# Fitting a minibinder to the helices of an integrase DNA-binding protein

The starting design is an 88-residue minibinder that rests its third and fourth helices against an integrase DNA-binding domain-containing protein from Coriobacteriia.

Target sequence, possibly a single domain of that protein: MSILEEVLMEEYDRSLRISRAMEAENDSLPRGSVRKRMIGGRPYYYLQYRDGVHVKSEYVKAVDVDSVAQGIARRKENEAALKEQAKSRRQIVKALGRGYVDEHSRA

Starting binder: SREEAAQKAIRLLKNVYKYMVKNGIGSKKLLSAVQKAIRMIEKDPTKETYHAVIREIAEWAKFDADSMPKSVVQTFAEILTILKKLAQ

In silico complex, binder last:
Amino acid sequence: MSILEEVLMEEYDRSLRISRAMEAENDSLPRGSVRKRMIGGRPYYYLQYRDGVHVKSEYVKAVDVDSVAQGIARRKENEAALKEQAKSRRQIVKALGRGYVDEHSRA
Amino acid sequence: SREEAAQKAIRLLKNVYKYMVKNGIGSKKLLSAVQKAIRMIEKDPTKETYHAVIREIAEWAKFDADSMPKSVVQTFAEILTILKKLAQ
């Protein structure tokens, strides 16, 4: 294994570990969007998300709105980073070949 | 010694930078990354720095190694050999 091949495999394995950590974090983060509804001039907040074929809407206490919104934003950041990591791994596979990567990956 | 190895890596990085500039080789992004790598090692010669520089070289290798002169590829391979040893 040349030094360049070794370095690329290390980066591939690191990318897998980082991706798995982001996926695990996203399992505990809210998805969907926070919706505001004015009722009698007062704001009420709801988390709207898809559950299979259904769209669900759950009340969010005002004190929790910022936390939920931050969780949604964090989840979106992770989803974008996951796409970039997948792109990186595809480029490594293109450079080394699928068979080589499958044989040498330890992640 | 570790100090001698780090200085050799810096010299090789400086030499390959000068060669690429003289011959019009490499993207602005690659040339900037090489300069950044030199500054990082000079400022903070730690295992974390060496790992970061190795990852920068890996990014270049994913796309560009096949399009470079063999002498440039060999110089980066020599730099990698030194940096991996320093990062252990």

On binder helix 3, Ile54 meets target Val7, and Arg55 lies against target Arg14, another positive residue. Further along, Lys62 and Phe63 reach the target helix bearing Ser88, Gln91 and Ile92. Binder helix 4 sets Leu80 on a hydrophobic patch, while its Lys84 forms salt bridges with target Glu6 and Glu10.

All structures and rankings here come from predictions, not from measurements of binding. Each variant is built on the working design, the best so far, and compared with it.

## Around the target's hydrophobic patch

The first variant puts valine in place of binder Ala77, which only grazes target Ile3. It scores below the starting design and cannot be placed reliably on the target. Valine branches close to the backbone, which may suit this helix poorly.

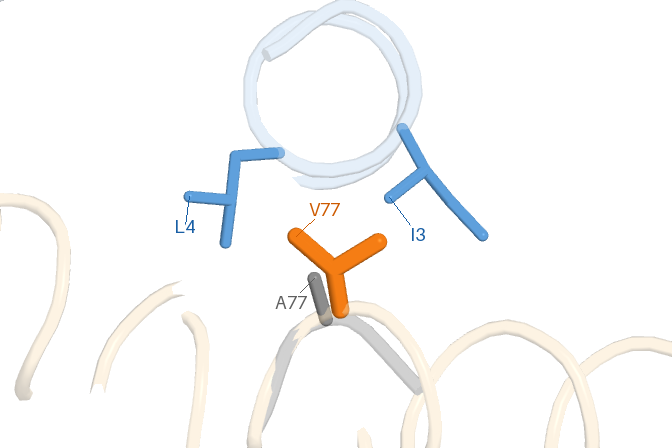
Valine in place of Ala77 near target Ile3 and Leu4, with the old side chain gray, the new one orange and target residues blue. The close-ups each come from a single predicted structure, whose polar contacts are dashed; the discussion ignores those that don't recur across predictions.

Next, the binder takes tyrosine in place of Arg55, phenylalanine in place of Ala58 and methionine in place of Leu80. On the target, the arginine touches Arg14, the alanine skims Val7 and Leu8, and the leucine covers Ile3, Leu4 and Val7. The modelled interface deteriorates, leaving the pose uncertain. Crowding by phenylalanine is possible, but no single change can be blamed.

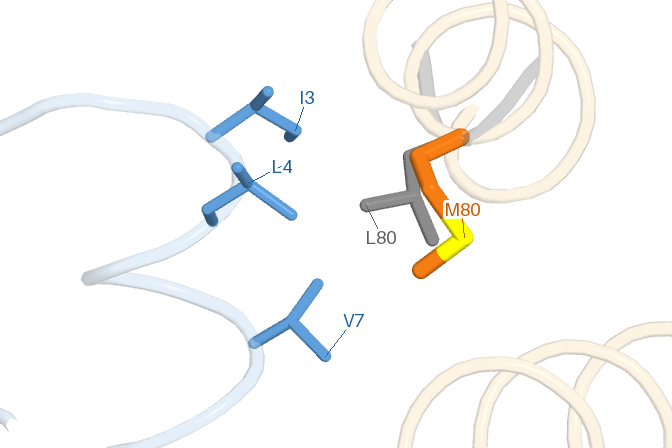
Methionine in place of Leu80, overlaid on the earlier pose beside target Ile3, Leu4 and Val7.

Alanine in place of binder Ile54 shortens a side chain that leans on target Val7. This is predicted to destabilize the complex. No dependable pose emerges, suggesting that the starting arrangement needs that hydrophobic contact.

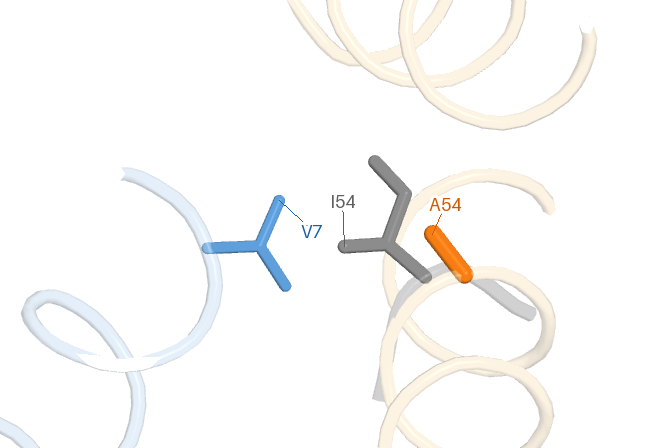
Alanine in place of Ile54, overlaid on the earlier pose beside target Val7.

Another variant gives the binder histidine in place of Lys62, asparagine in place of Phe63 and phenylalanine in place of Ala77. On the target, the lysine hydrogen-bonds to Ser88 and touches Ile92, the old phenylalanine meets Gln91, and the alanine grazes Ile3. The modelled interface improves greatly, and this becomes the working design.

The binder shifts. Its His62 now lies against target Leu4, Glu5 and Leu96, its Phe77 covers target Ile3 and Leu4, and its Asn63 just reaches target Ala95. Binder His51 gains hydrogen bonds to target Glu11 and Arg14, while Ile54 loosens from target Val7 and Leu80 from target Ile3 and Leu4. The new rings plausibly anchor this pose on hydrophobic surface, though the variant cannot separate the three changes.

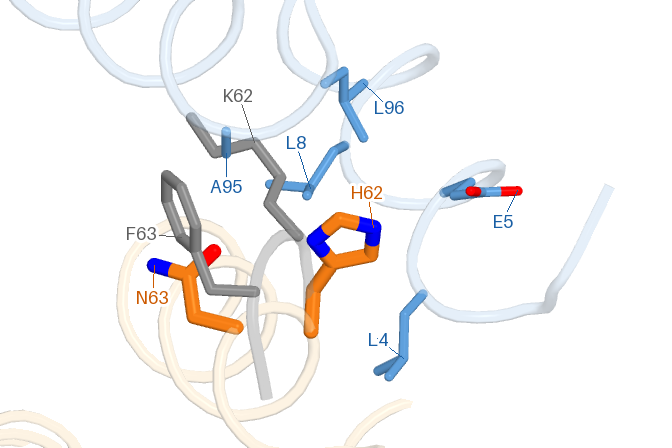
Histidine in place of Lys62 and asparagine in place of Phe63, with the old binder overlaid on the new pose near target Leu4, Glu5, Ala95 and Leu96.

## Facing the target's charged residues

Binder helix 3 now receives histidine in place of Arg55, glutamate in place of Ala58 and glutamine in place of Glu59. The arginine forms a salt bridge with target Glu11, the alanine contacts target Leu8, and the old glutamate brushes target Leu8, Gln91 and Ala95. The combination scores far below the working design, with no trustworthy placement. Losing the bridge or pushing a charge against leucine could each contribute.

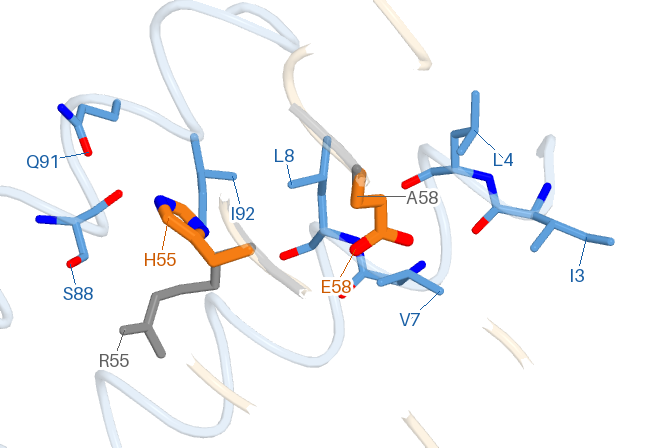
Histidine in place of Arg55 and glutamate in place of Ala58, overlaid on the earlier pose near target Val7, Leu8, Ser88 and Ile92.

Methionine goes in place of binder Lys84, the salt-bridge partner of target Glu10. The change is predicted to destabilize the complex severely, and the pose becomes doubtful. Methionine has similar reach but is neutral, so the charge probably matters.

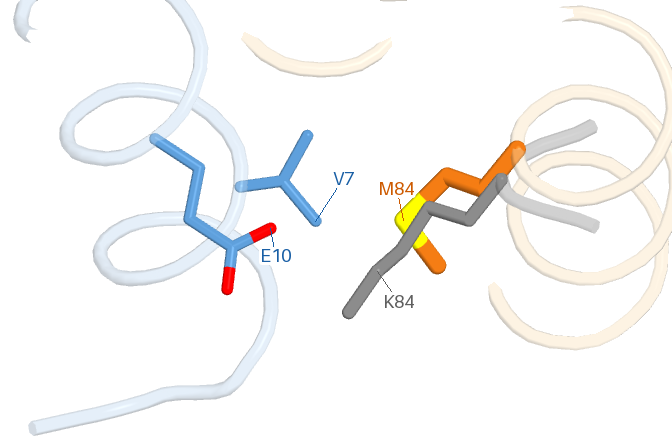
Methionine in place of Lys84, beside target Val7 and Glu10.

Tyrosine in place of binder His51 exchanges the ring that hydrogen-bonds to target Glu11 and Arg14. The modelled interface deteriorates sharply, without a clear pose. Histidine can donate and accept hydrogen bonds across a compact ring, a geometry the longer tyrosine probably cannot copy.

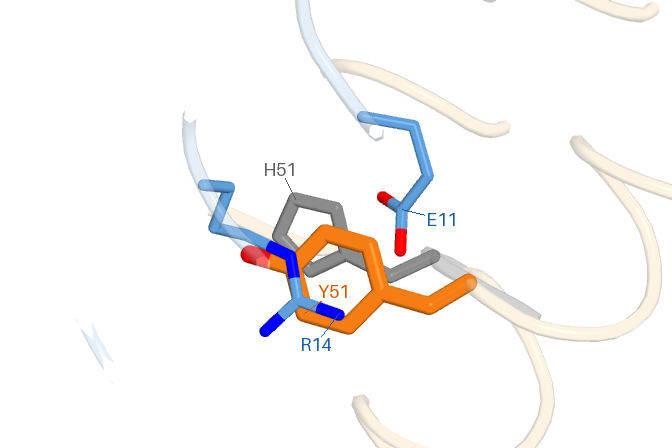
Tyrosine in place of His51, beside target Glu11 and Arg14.

## Along the binder's third helix

Lysine in place of binder His62 restores the starting residue where the ring touches target Leu4, Glu5 and Leu96. This variant scores far below the working design. Yet lysine keeps those neighbours and hydrogen-bonds to the backbone of target Ala95, while binder Ile54 and Lys84 regain target Val7 and Glu6, respectively. The contacts do not explain the drop, but the reversal shows that His62 matters in its own right.

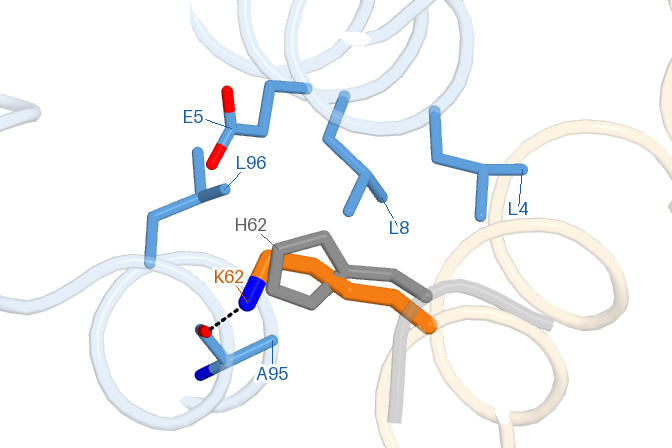
Lysine in place of His62, among target Leu4, Glu5, Leu8, Ala95 and Leu96.

Asparagine goes in place of binder Ile54, which now rests against target Glu11. The modelled interface deteriorates badly, and the binder's position is unresolved. Asparagine is polar and a poor helix former, and either trait could be responsible.

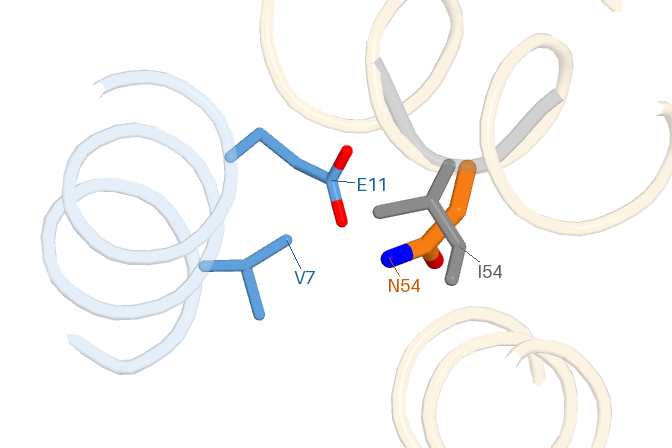
Asparagine in place of Ile54, overlaid on the earlier pose beside target Val7 and Glu11.

Valine in place of binder His62 offers a small hydrophobic group where the ring meets target Leu4, Glu5 and Leu96. It is predicted to destabilize the complex greatly and yields no reliable pose. Since lysine also fares poorly, the site seems to prefer histidine's shape.

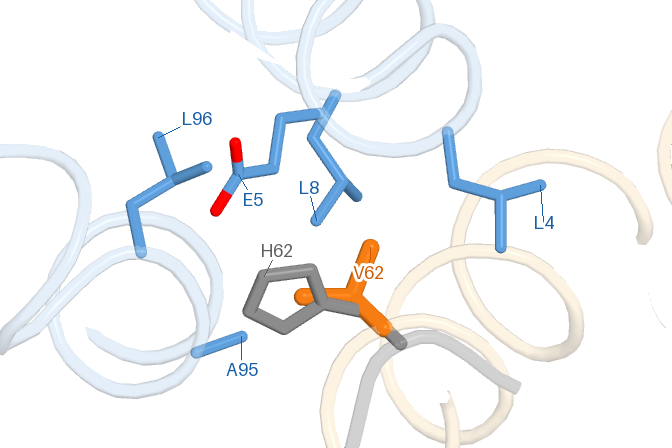
Valine in place of His62, among target Leu4, Glu5, Leu8, Ala95 and Leu96.

The binder next carries histidine in place of Arg55, aspartate in place of Ala61 and leucine in place of Phe77. On the target, the arginine pairs with Glu11, the alanine touches Leu4, and the phenylalanine covers Ile3 and Leu4. The result scores far below the working design, its placement uncertain. A lost bridge, a charge beside leucine and thinner hydrophobic cover are all candidate causes.

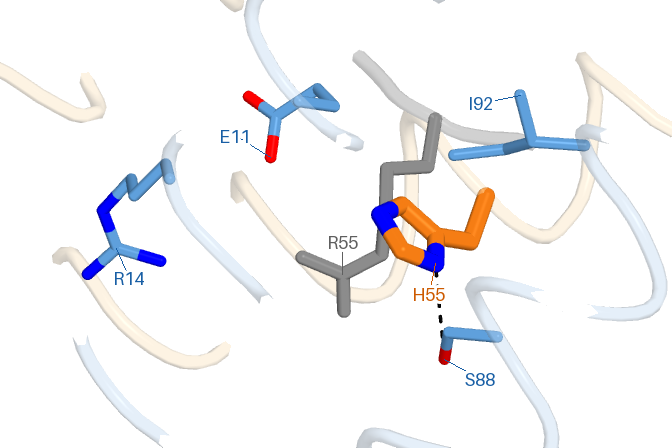
Histidine in place of Arg55, near target Glu11, Arg14, Ser88 and Ile92.

Tryptophan in place of binder Ala61 puts a double ring where a methyl group meets target Leu4. The modelled interface deteriorates steeply. No convincing pose remains, probably because the gap is too narrow.

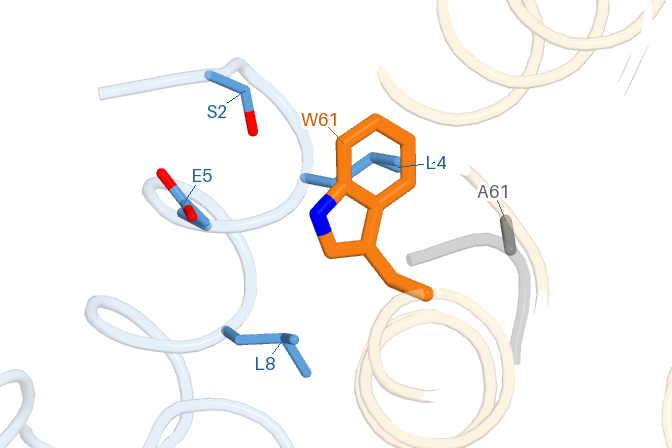
Tryptophan in place of Ala61, overlaid on the earlier pose near target Ser2, Leu4, Glu5 and Leu8.

Three binder changes arrive together: lysine in place of Ile54, valine in place of Arg55 and valine in place of Ala61. The isoleucine and arginine contact target Glu11, and the alanine contacts target Leu4. The set is predicted to destabilize the complex heavily, leaving no firm pose. The valines may strain the helix, though the effects cannot be separated.

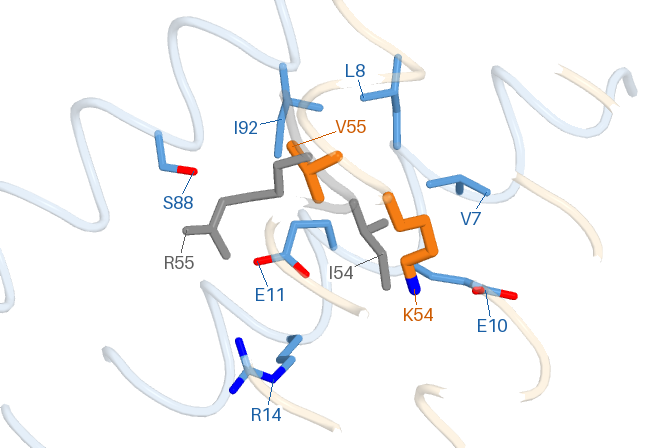
Valine in place of Arg55 and lysine in place of Ile54, near target Val7, Glu11, Arg14 and Ser88.

## The middle of the contact face

Leucine goes in place of binder Glu59, which makes only glancing contact with target Leu8, Gln91 and Ala95. The variant scores above the working design and replaces it. Leu59 settles against target Gln91, while binder Arg55 gains a hydrogen bond to target Ser88 and binder Ala58 reaches target Val7. An uncharged, helix-friendly side chain probably fits this partly nonpolar surface more closely.

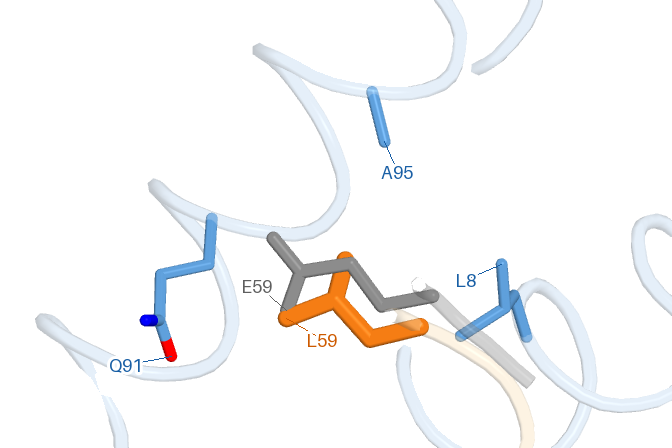
Leucine in place of Glu59, beside target Leu8, Gln91 and Ala95.

Alanine in place of binder Ile54 returns, this time with the isoleucine lying against target Glu11. It is predicted to stabilize the complex and is carried forward. Ala54 only skims target Val7, but binder Leu80 regains target Ile3, and binder Lys84 bridges to target Glu6 and presses against Glu10. A salt bridge between binder Glu48 and target Arg14 disappears.

The same change scores below the starting design when made there. In the shifted pose, a small residue that favors helices, unlike asparagine, may let neighbouring contacts settle.

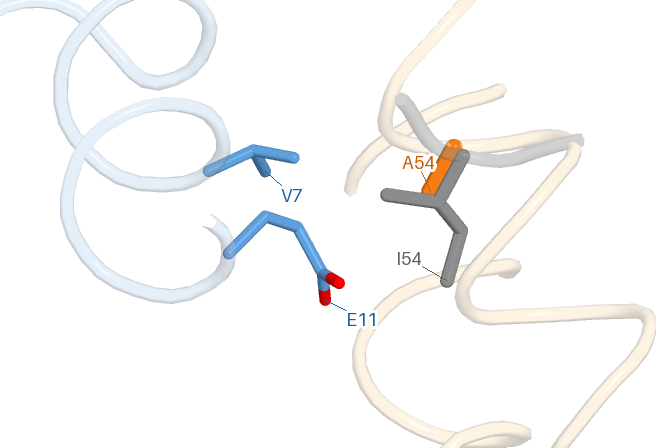
Alanine in place of Ile54, beside target Val7 and Glu11.

Leucine in place of binder Ala58 enlarges a side chain that sits against target Val7 and Leu8. The modelled interface deteriorates drastically, and the pose is indeterminate. The surface is hydrophobic but probably leaves too little room.

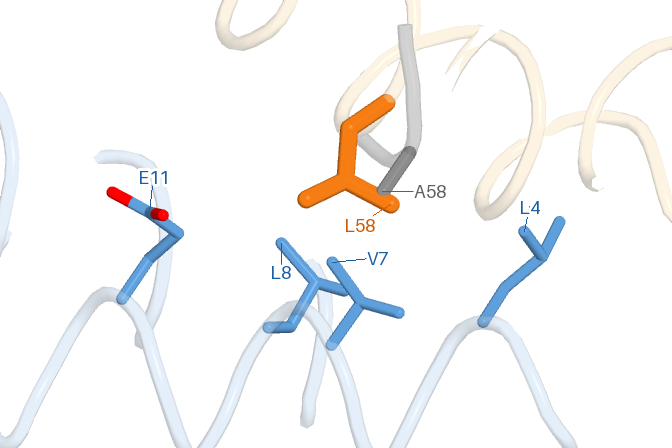
Leucine in place of Ala58, near target Leu4, Val7, Leu8 and Glu11.

## The interface as a whole

The best design scores far above the start and carries Ala54, Leu59, His62, Asn63 and Phe77. Its interface is predicted with confidence.

Final binder: SREEAAQKAIRLLKNVYKYMVKNGIGSKKLLSAVQKAIRMIEKDPTKETYHAVAREIALWAHNDADSMPKSVVQTFFEILTILKKLAQ

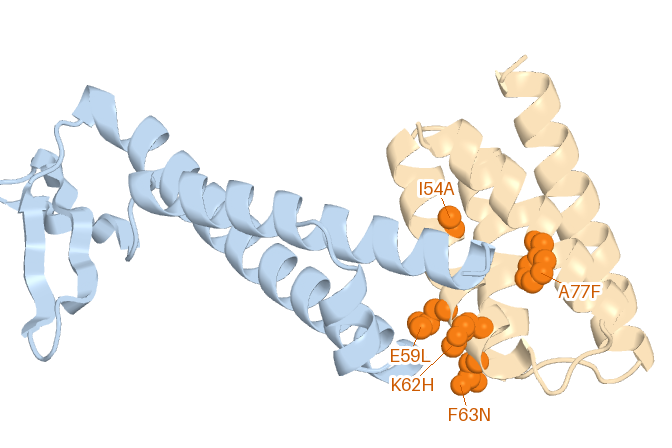
The final complex, with the target pale blue, the binder pale orange and side chains that differ from the start as orange spheres.

Against the target's hydrophobic surface, the predictions favor rings flanking small residues. Binder His62 meets target Leu4, Leu8 and Leu96, and binder Phe77 covers target Ile3 and Leu4, although its contribution is never isolated. Between them, alanine suits binder positions 58 and 61, where added bulk is best avoided. In this pose, alanine is also preferred at 54, and leucine at 59 beside target Gln91.

For the target's charged stretch, the predictions favor histidine at 51 to hydrogen-bond with target Glu11 and Arg14, and a positive charge at 84 to pair with target Glu6 and Glu10. Binder Arg55 links target Glu11 and Ser88, though it is only ever changed alongside other residues. They disfavor methionine at 84, tyrosine at 51, asparagine at 54, and lysine or valine at 62.